User: The target is a stress-response A/B barrel domain-containing protein.

Target sequence: MIFHSVFLQFKSNVSLEQQDHFFSEAKKLAQIPGVQSFQCLQEISPKNPFEFGLIMQFETNTLYQAYTNHPDHIHFVENIWIPSVANFQEIDYTVI

Starting nanobody, numbered sequentially along the chain: AVQLQASGGGFVQPGGSLRLSCAASGFEGSMRGMGWFRQAPGKEREFVSYILTIVGDAYYEDSVKGRFTISRDNSKNTVYLQMNSLRAEDTATYYCAATERGPRDYRSENYAYWGQGTQVTVSS

Here is the predicted structure of the unmutated complex.
């Protein structure tokens, strides 16, 4: 089981409406085959600059690679993510 | 400059309804929560309701649950409080308040920005 996590900070010029749109589009990623337990998260303890998170799980690395190359994921990255995100940190986990 | 403009107060009979609005300006997408507080003469300001601007989760003080509904319209940077089944004890000045970041917290000292308030009077 792969736990894929991305923590992000929006660009300063991204409005609340555009942030709503960002998360509305991000939730569609849950429909990509192999994506499990997709959640959009907000940090509630201001201990770092990454105020929001996207988390999901994949049973196999093959499913994770298929997600990365999926047209819907590419569309999200190019048209939603890149215009909106100032900084991010990607962290992938597996169970010990 | 950050400003909050509360409106929609008025006089209403018990059992009536009012809808309060709080329009925010100057946040540029950094606003994370908005809430309503109220203060009757001679009393401390008390929490009424709070909404997260992005997630949309809403929280209510127990005495208003089921009667009041908080909602948001991020295209207008505005939060609404729909008040139904109003009672005499709901009479107060209603203040909107906002925060840019931090834990969900119902205490008034955790809000950095406040509107001027709008009067709600419930009387027969």
């Amino acid at each position: 089981m792969i736990f894929h996590s991305v923590f992000l900070q929006f660009k300063s010029n991204v409005s609340l409406e555009q942030q709503d749109h960002f998360f509305s589009e991000a939730k569609k990623l849950a429909q990509i085959p192999g994506v499990q337990s997709f959640q959009c998260l907000q940090e509630i303890s201001p201990k770092n600059p990454f105020e929001f998170g996207l988390i999901m799980q994949f049973e196999t690395n093959t499913l994770y690679q298929a997600y990365t190359n999926h047209p819907d994921h590419i569309h999200f990255v190019e048209n939603i993510w890149i215009p909106s995100v100032a900084n991010f940190q990607e962290i992938d986990y597996t169970v010990i | 400059a950050v400003q909050l403009q509360a409106s929609g107060g008025g006089f209403v009979q018990p059992g009536g309804s009012l809808r309060l609005s709080c329009a925010a300006s100057g946040f540029e997408g950094s606003m994370r929560g908005m809430g309503w507080f109220r203060q009757a003469p001679g009393k401390e300001r008390e929490f009424v309701s709070y909404i997260l601007t992005i997630v949309g989760d809403a929280y209510y003080e127990d005495s208003v649950k089921g009667r009041f509904t908080i909602s948001r319209d991020n295209s207008k940077n505005t939060v609404y409080l729909q008040m139904n089944s109003l009672r005499a004890e709901d009479t107060a000045t209603y203040y909107c308040a906002a925060t840019e970041r931090g834990p969900r917290d119902y205490r008034s000292e955790n809000y950095a920005y406040w509107g001027q308030g709008t009067q709600v009077t419930v009387s027969s």

Reply: All structures and binding outcomes here are computational predictions, and none has been measured.

User: Does the nanobody with E28L and R101M still hold onto the target as well as before?

Reply: Yes, about as well in the prediction, so the starting design remains the current lead. In CDR3, M101 gives up arginine's contacts with target E43, N48 and E51. In CDR1, L28 packs against target L16, while binder F27 and T53 gain contacts and M31 loses its packing. Gains and losses may cancel.

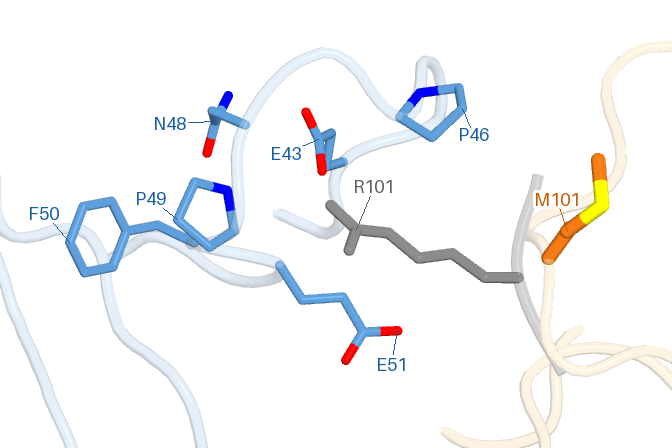
R101M near target E43, N48 and E51, with the old side chain gray, the new one orange and target residues blue. Here and below, any dashes link polar atoms that lie close in one sampled model; the text counts only contacts that most of the models share.

User: Which direction does binding move with V55A?

Reply: Sharply upward, as modelled, making this the current lead. In CDR2, A55 keeps valine's packing against target Q42, and both A55 and binder I54 gain backbone hydrogen bonds to it, though binder R101 stops packing against target E51. The smaller side chain probably lets the loop sit closer.

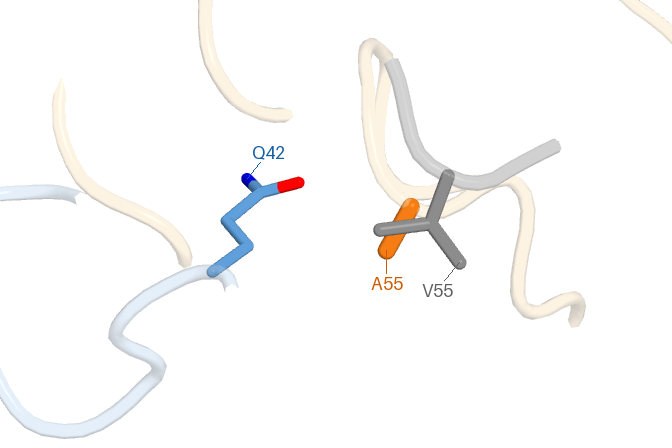
V55A beside target Q42.

User: Up, down, or flat: binding after E28T?

Reply: Up, by prediction, and T28 joins A55 in the current lead. Glutamate only grazes target S12 and V14, and threonine only grazes target L16, so the contacts don't explain the gain.

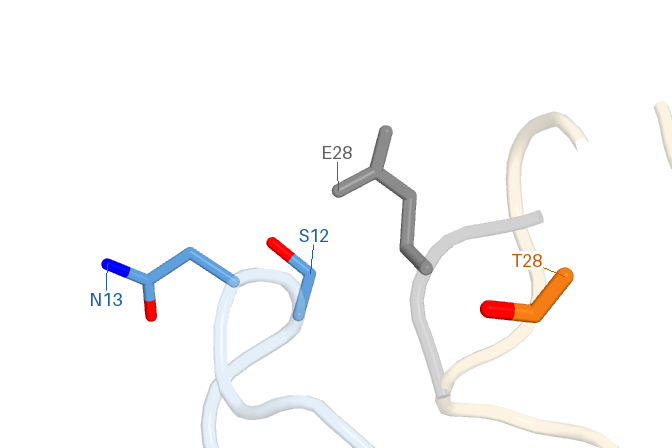
E28T near target S12 and N13.

User: Does the design with R32Q and T53W hold on as well as the current lead?

Reply: No, it is predicted to hold on far less well. In the lead, CDR1's R32 hydrogen-bonds to target Q19 and Q42, forms a salt bridge with E51 and packs against F52, while binder T53 rests on target L16. The variant cannot be placed reliably, and either mutation could be responsible.

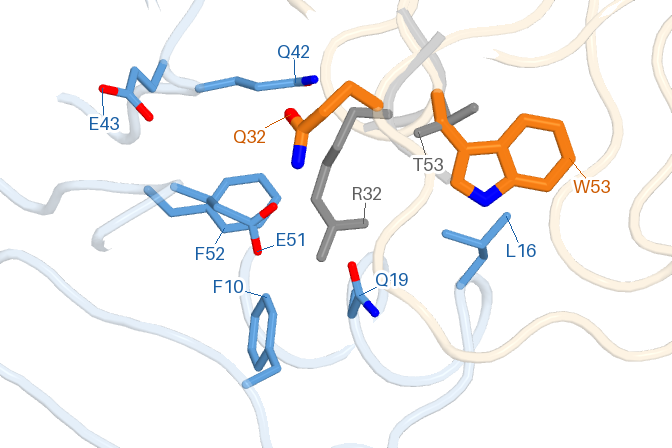
R32Q and T53W laid onto the lead's pose, near target L16, Q19, E51 and F52.

User: Which way does binding move with A55Y?

Reply: Steeply downward in the prediction. Alanine fits against target Q42, whereas the tyrosine design has no dependable pose. The ring is probably too bulky for that close approach.

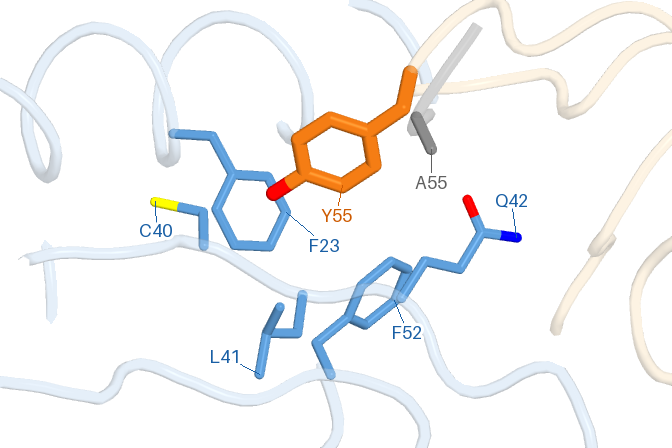
A55Y laid onto the lead's pose, near target F23, Q42 and F52.

User: Up, down, or flat after I54T with R101H?

Reply: Predicted binding is far down. T54 still meets target F23 and F52 but loses isoleucine's packing against Q19. H101 trades a salt bridge with target E51 for contact with P46, and binder L52 picks up target I44. Either loss could drive the drop.

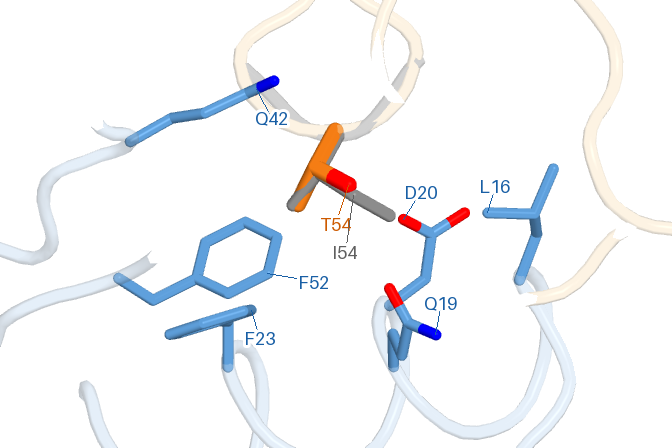
I54T among target Q19, F23 and F52.

User: Does the I54K variant keep the lead's grip?

Reply: No, its computed grip is far weaker, with no trustworthy pose. Isoleucine nestles against target Q19, F23 and F52, a largely aromatic patch where burying lysine's charge is likely costly.

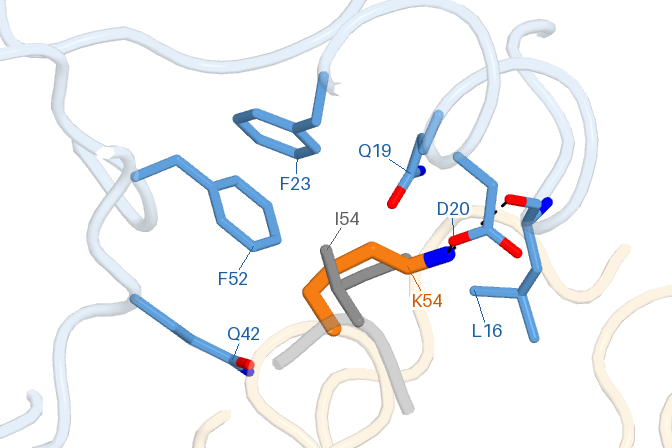
I54K among target Q19, F23 and F52.

User: Which direction does binding take with I54W?

Reply: Far downward, as modelled, again without a reliable pose. Tryptophan is hydrophobic but much larger than isoleucine, suggesting that the patch around target F23 and F52 also selects for size and shape.

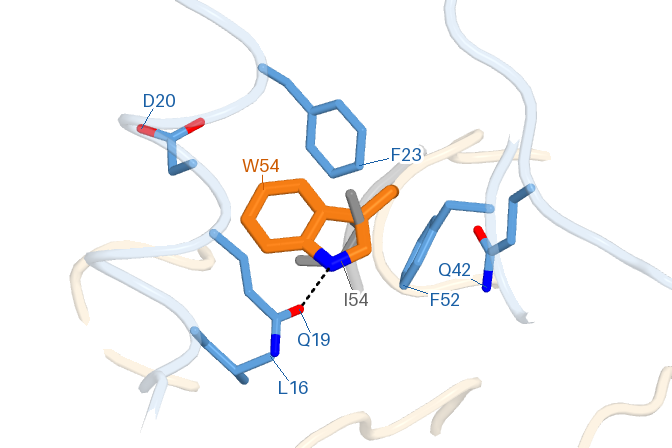
I54W among target Q19, F23 and F52.

User: Is binding up, down, or flat after G29S with T53P?

Reply: Down, by prediction. S29 keeps glycine's backbone hydrogen bond to target Q19 and adds a bond to the backbone of target S12. P53 only brushes target L16 and D20, losing threonine's packing against L16, although binder I54 now reaches it. Proline may distort CDR2, but the pair doesn't isolate that.

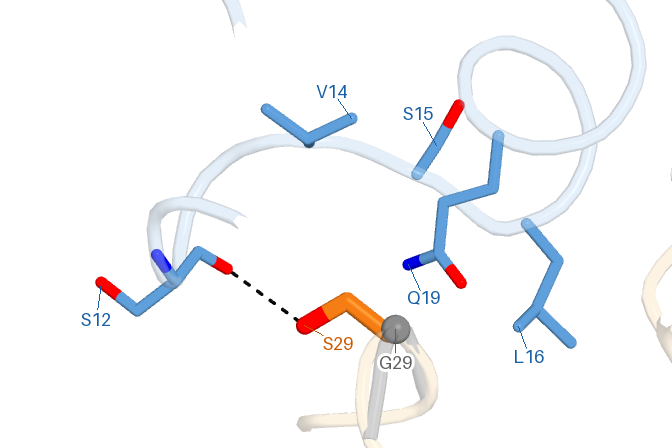
G29S near target S12 and Q19.

User: Does the R32K variant still hold on as well?

Reply: No, it is expected to hold on less well. Lysine preserves the contacts with target Q42, E51 and F52, salt bridge included, and binder R104 gains contact with target S45. The hydrogen bond to target Q19 disappears, so arginine seems to offer more than charge.

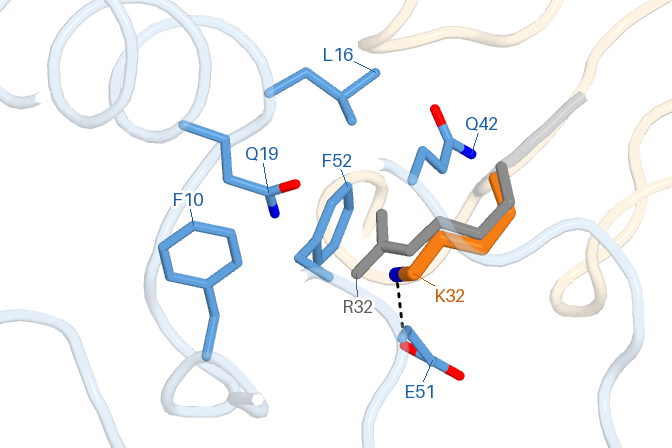
R32K near target Q19, Q42, E51 and F52.

User: Where does binding go with R32S?

Reply: Sharply downward in the prediction. Of arginine's contacts, only the backbone hydrogen bond to target Q42 survives. Serine is presumably too short to reach target Q19, E51 or F52.

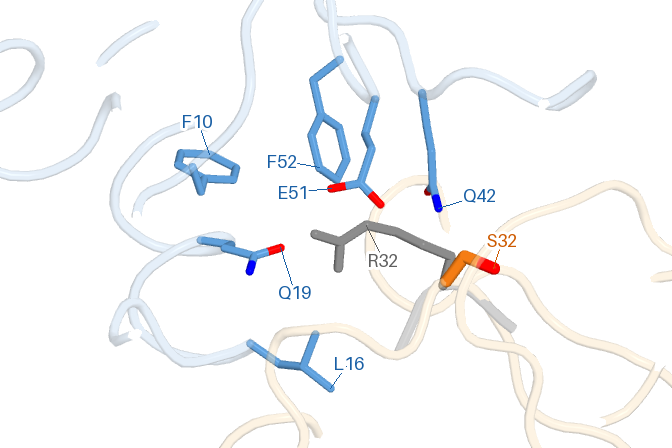
R32S near target Q19, Q42, E51 and F52.

User: Up, down, or flat: binding after G29Y?

Reply: Down, as computed. Tyrosine retains the backbone hydrogen bond to target Q19 and adds packing against S12, so the contacts don't account for the decline.

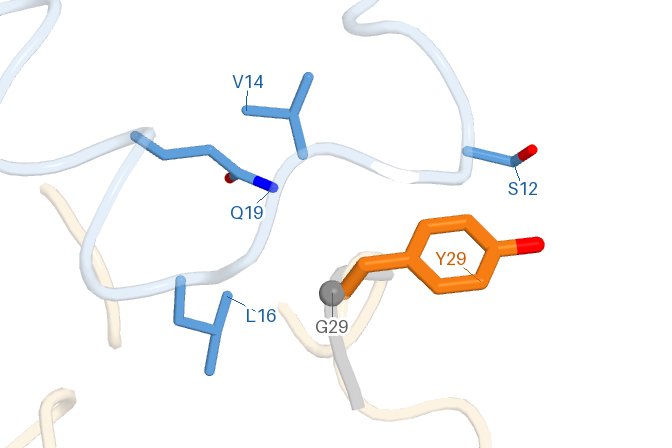
G29Y near target S12 and Q19.

User: With A55V, does the nanobody hold on as well as before?

Reply: No, its predicted hold is far weaker. Restoring valine removes alanine's packing and backbone hydrogen bond with target Q42, leaving no stable contact, and binder R32 loses its backbone bond there too. This supports the idea that position 55 must be small for the backbone to approach.

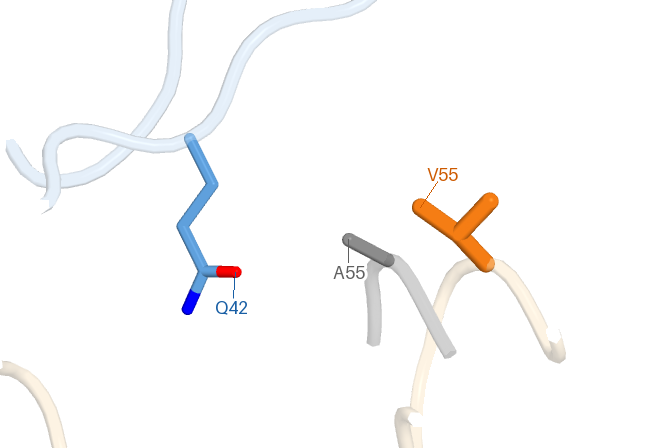
A55V beside target Q42.

User: Which direction does binding move with G29S and P103M?

Reply: Upward in the prediction, and both enter the current lead. S29 again adds a hydrogen bond to the backbone of target S12. Position 103 shifts its glancing contact from target P46 to I44, and binder L52 gains packing against target Q42 and I44. Neither mutation appears alone, so the credit belongs to the pair.

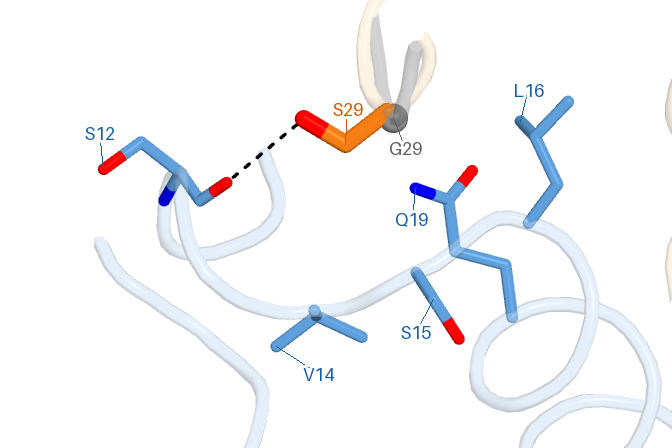
G29S near target S12, L16 and Q19.

User: Up, down, or flat after M31Y?

Reply: Modelled binding is down from the new lead. Methionine and tyrosine both merely skim target L16 from CDR1, leaving the loss unexplained.

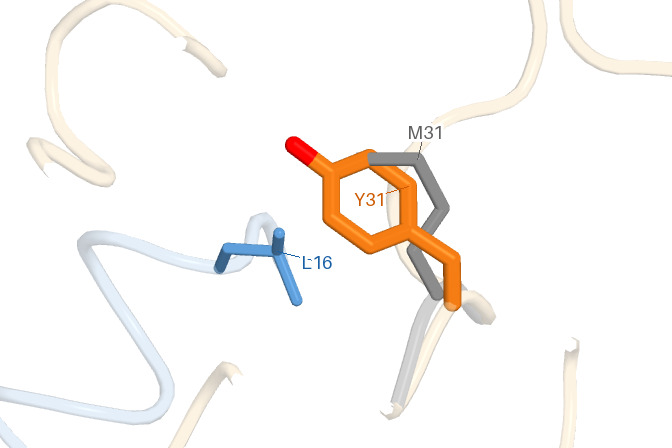
M31Y beside target L16.

User: Does the L52F variant still hold onto the target as well?

Reply: Yes, about as well by prediction, and the current lead keeps leucine. Either side chain at this CDR2 position lies against target Q42 and I44, so the ring apparently fits without adding much.

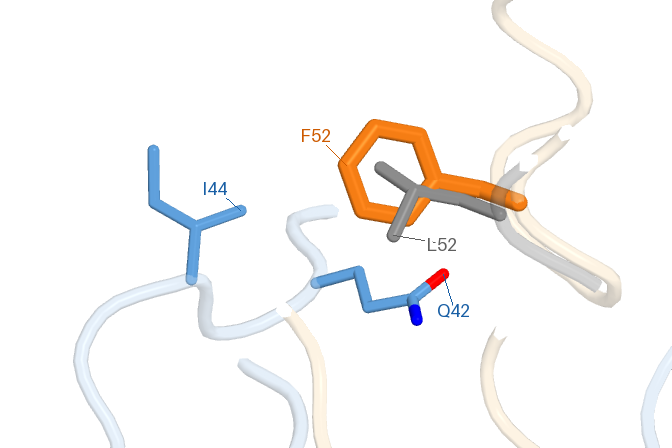
L52F beside target Q42 and I44.

User: Which way does binding go with L52N and I54L?

Reply: Far downward, as computed, and the pose becomes uncertain. In the lead, L52 covers target Q42 and I44, while I54 fits against target Q19, F23 and F52. Asparagine's polarity, leucine's different branching, or both may spoil that fit.

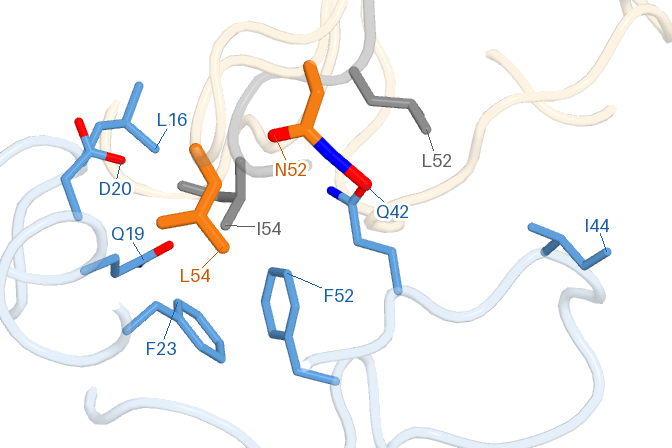
I54L and L52N near target F23, Q42, I44 and F52.

User: Up, down, or flat: binding after L52P with R101D?

Reply: Far down in the prediction, with no reliable placement. The lead's R101 forms salt bridges with target E43 and E51 and also contacts P46 and N48. Aspartate may repel those glutamates, while proline may disturb CDR2's packing against target Q42 and I44. Their effects can't be separated.

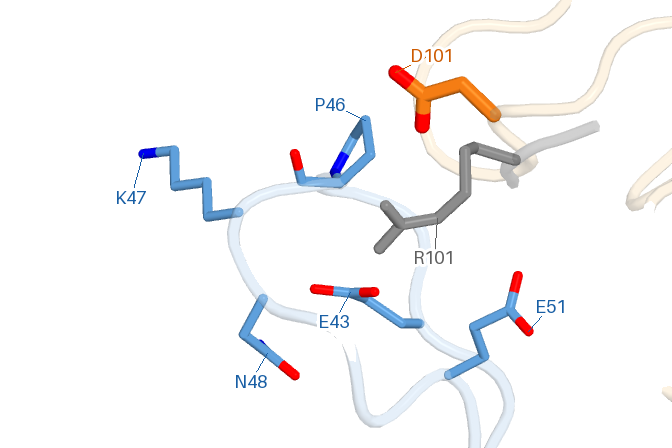
R101D laid onto the lead's pose, near target E43, P46, N48 and E51.

User: Does the R32L variant hold on as well as the current lead?

Reply: No, it is predicted to hold on less well. Leucine keeps the backbone bond to target Q42 and packing against E51 and F52, but loses the salt bridge and the hydrogen bond to Q19. Binder L52 also loses target I44. The retained packing may explain why leucine costs less than serine.

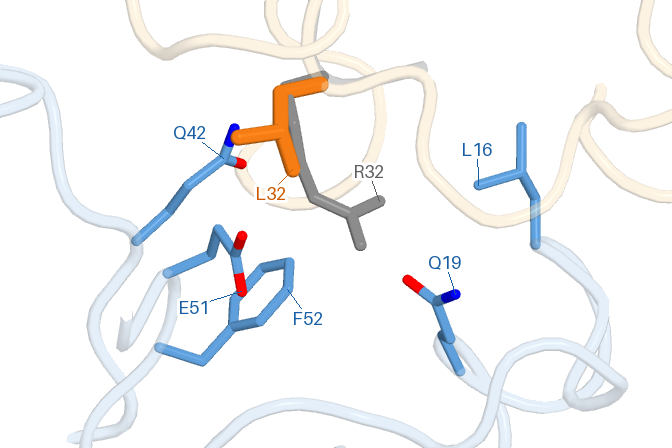
R32L near target Q19, Q42, E51 and F52.

User: Which design comes out best overall?

Reply: The one carrying E28T, G29S, V55A and P103M, which has a confidently modelled interface and is predicted to bind far better than the start.

Final sequence: AVQLQASGGGFVQPGGSLRLSCAASGFTSSMRGMGWFRQAPGKEREFVSYILTIAGDAYYEDSVKGRFTISRDNSKNTVYLQMNSLRAEDTATYYCAATERGMRDYRSENYAYWGQGTQVTVSS

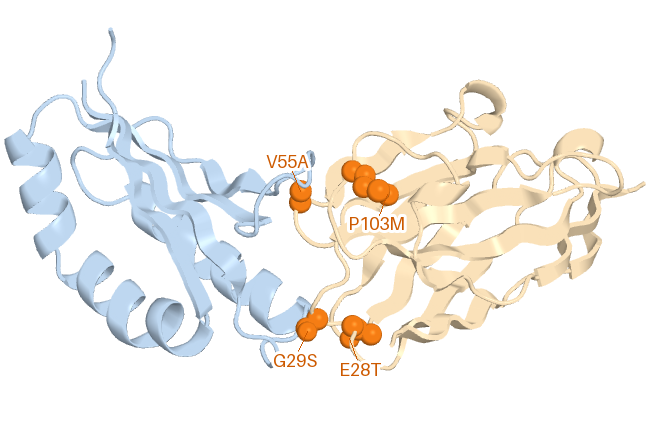
The final complex, with the target pale blue, the binder pale orange and side chains that differ from the start as orange spheres.

User: What does this target want from a binder?

Reply: The predictions favor a close-fitting CDR2: small alanine at 55 against target Q42, isoleucine at 54 on target F23 and F52, and leucine or phenylalanine at 52 over target Q42 and I44. In CDR1 they favor arginine at 32, which combines packing, a salt bridge to target E51 and a hydrogen bond to target Q19. Threonine is preferred to glutamate at 28, and S29 helps when paired with M103.

Binder R101 complements target E43 and E51, though its replacement by methionine is tolerated alongside E28L. Framework R72 and N74 engage target D20, but no mutation tests them.

The predictions argue against larger side chains at 55, charge or great bulk at 54, replacing R32, especially with something short, and tyrosine at 29 or 31. Proline at 52 or 53 and aspartate at 101 are also suspect, though they appear only in paired mutations.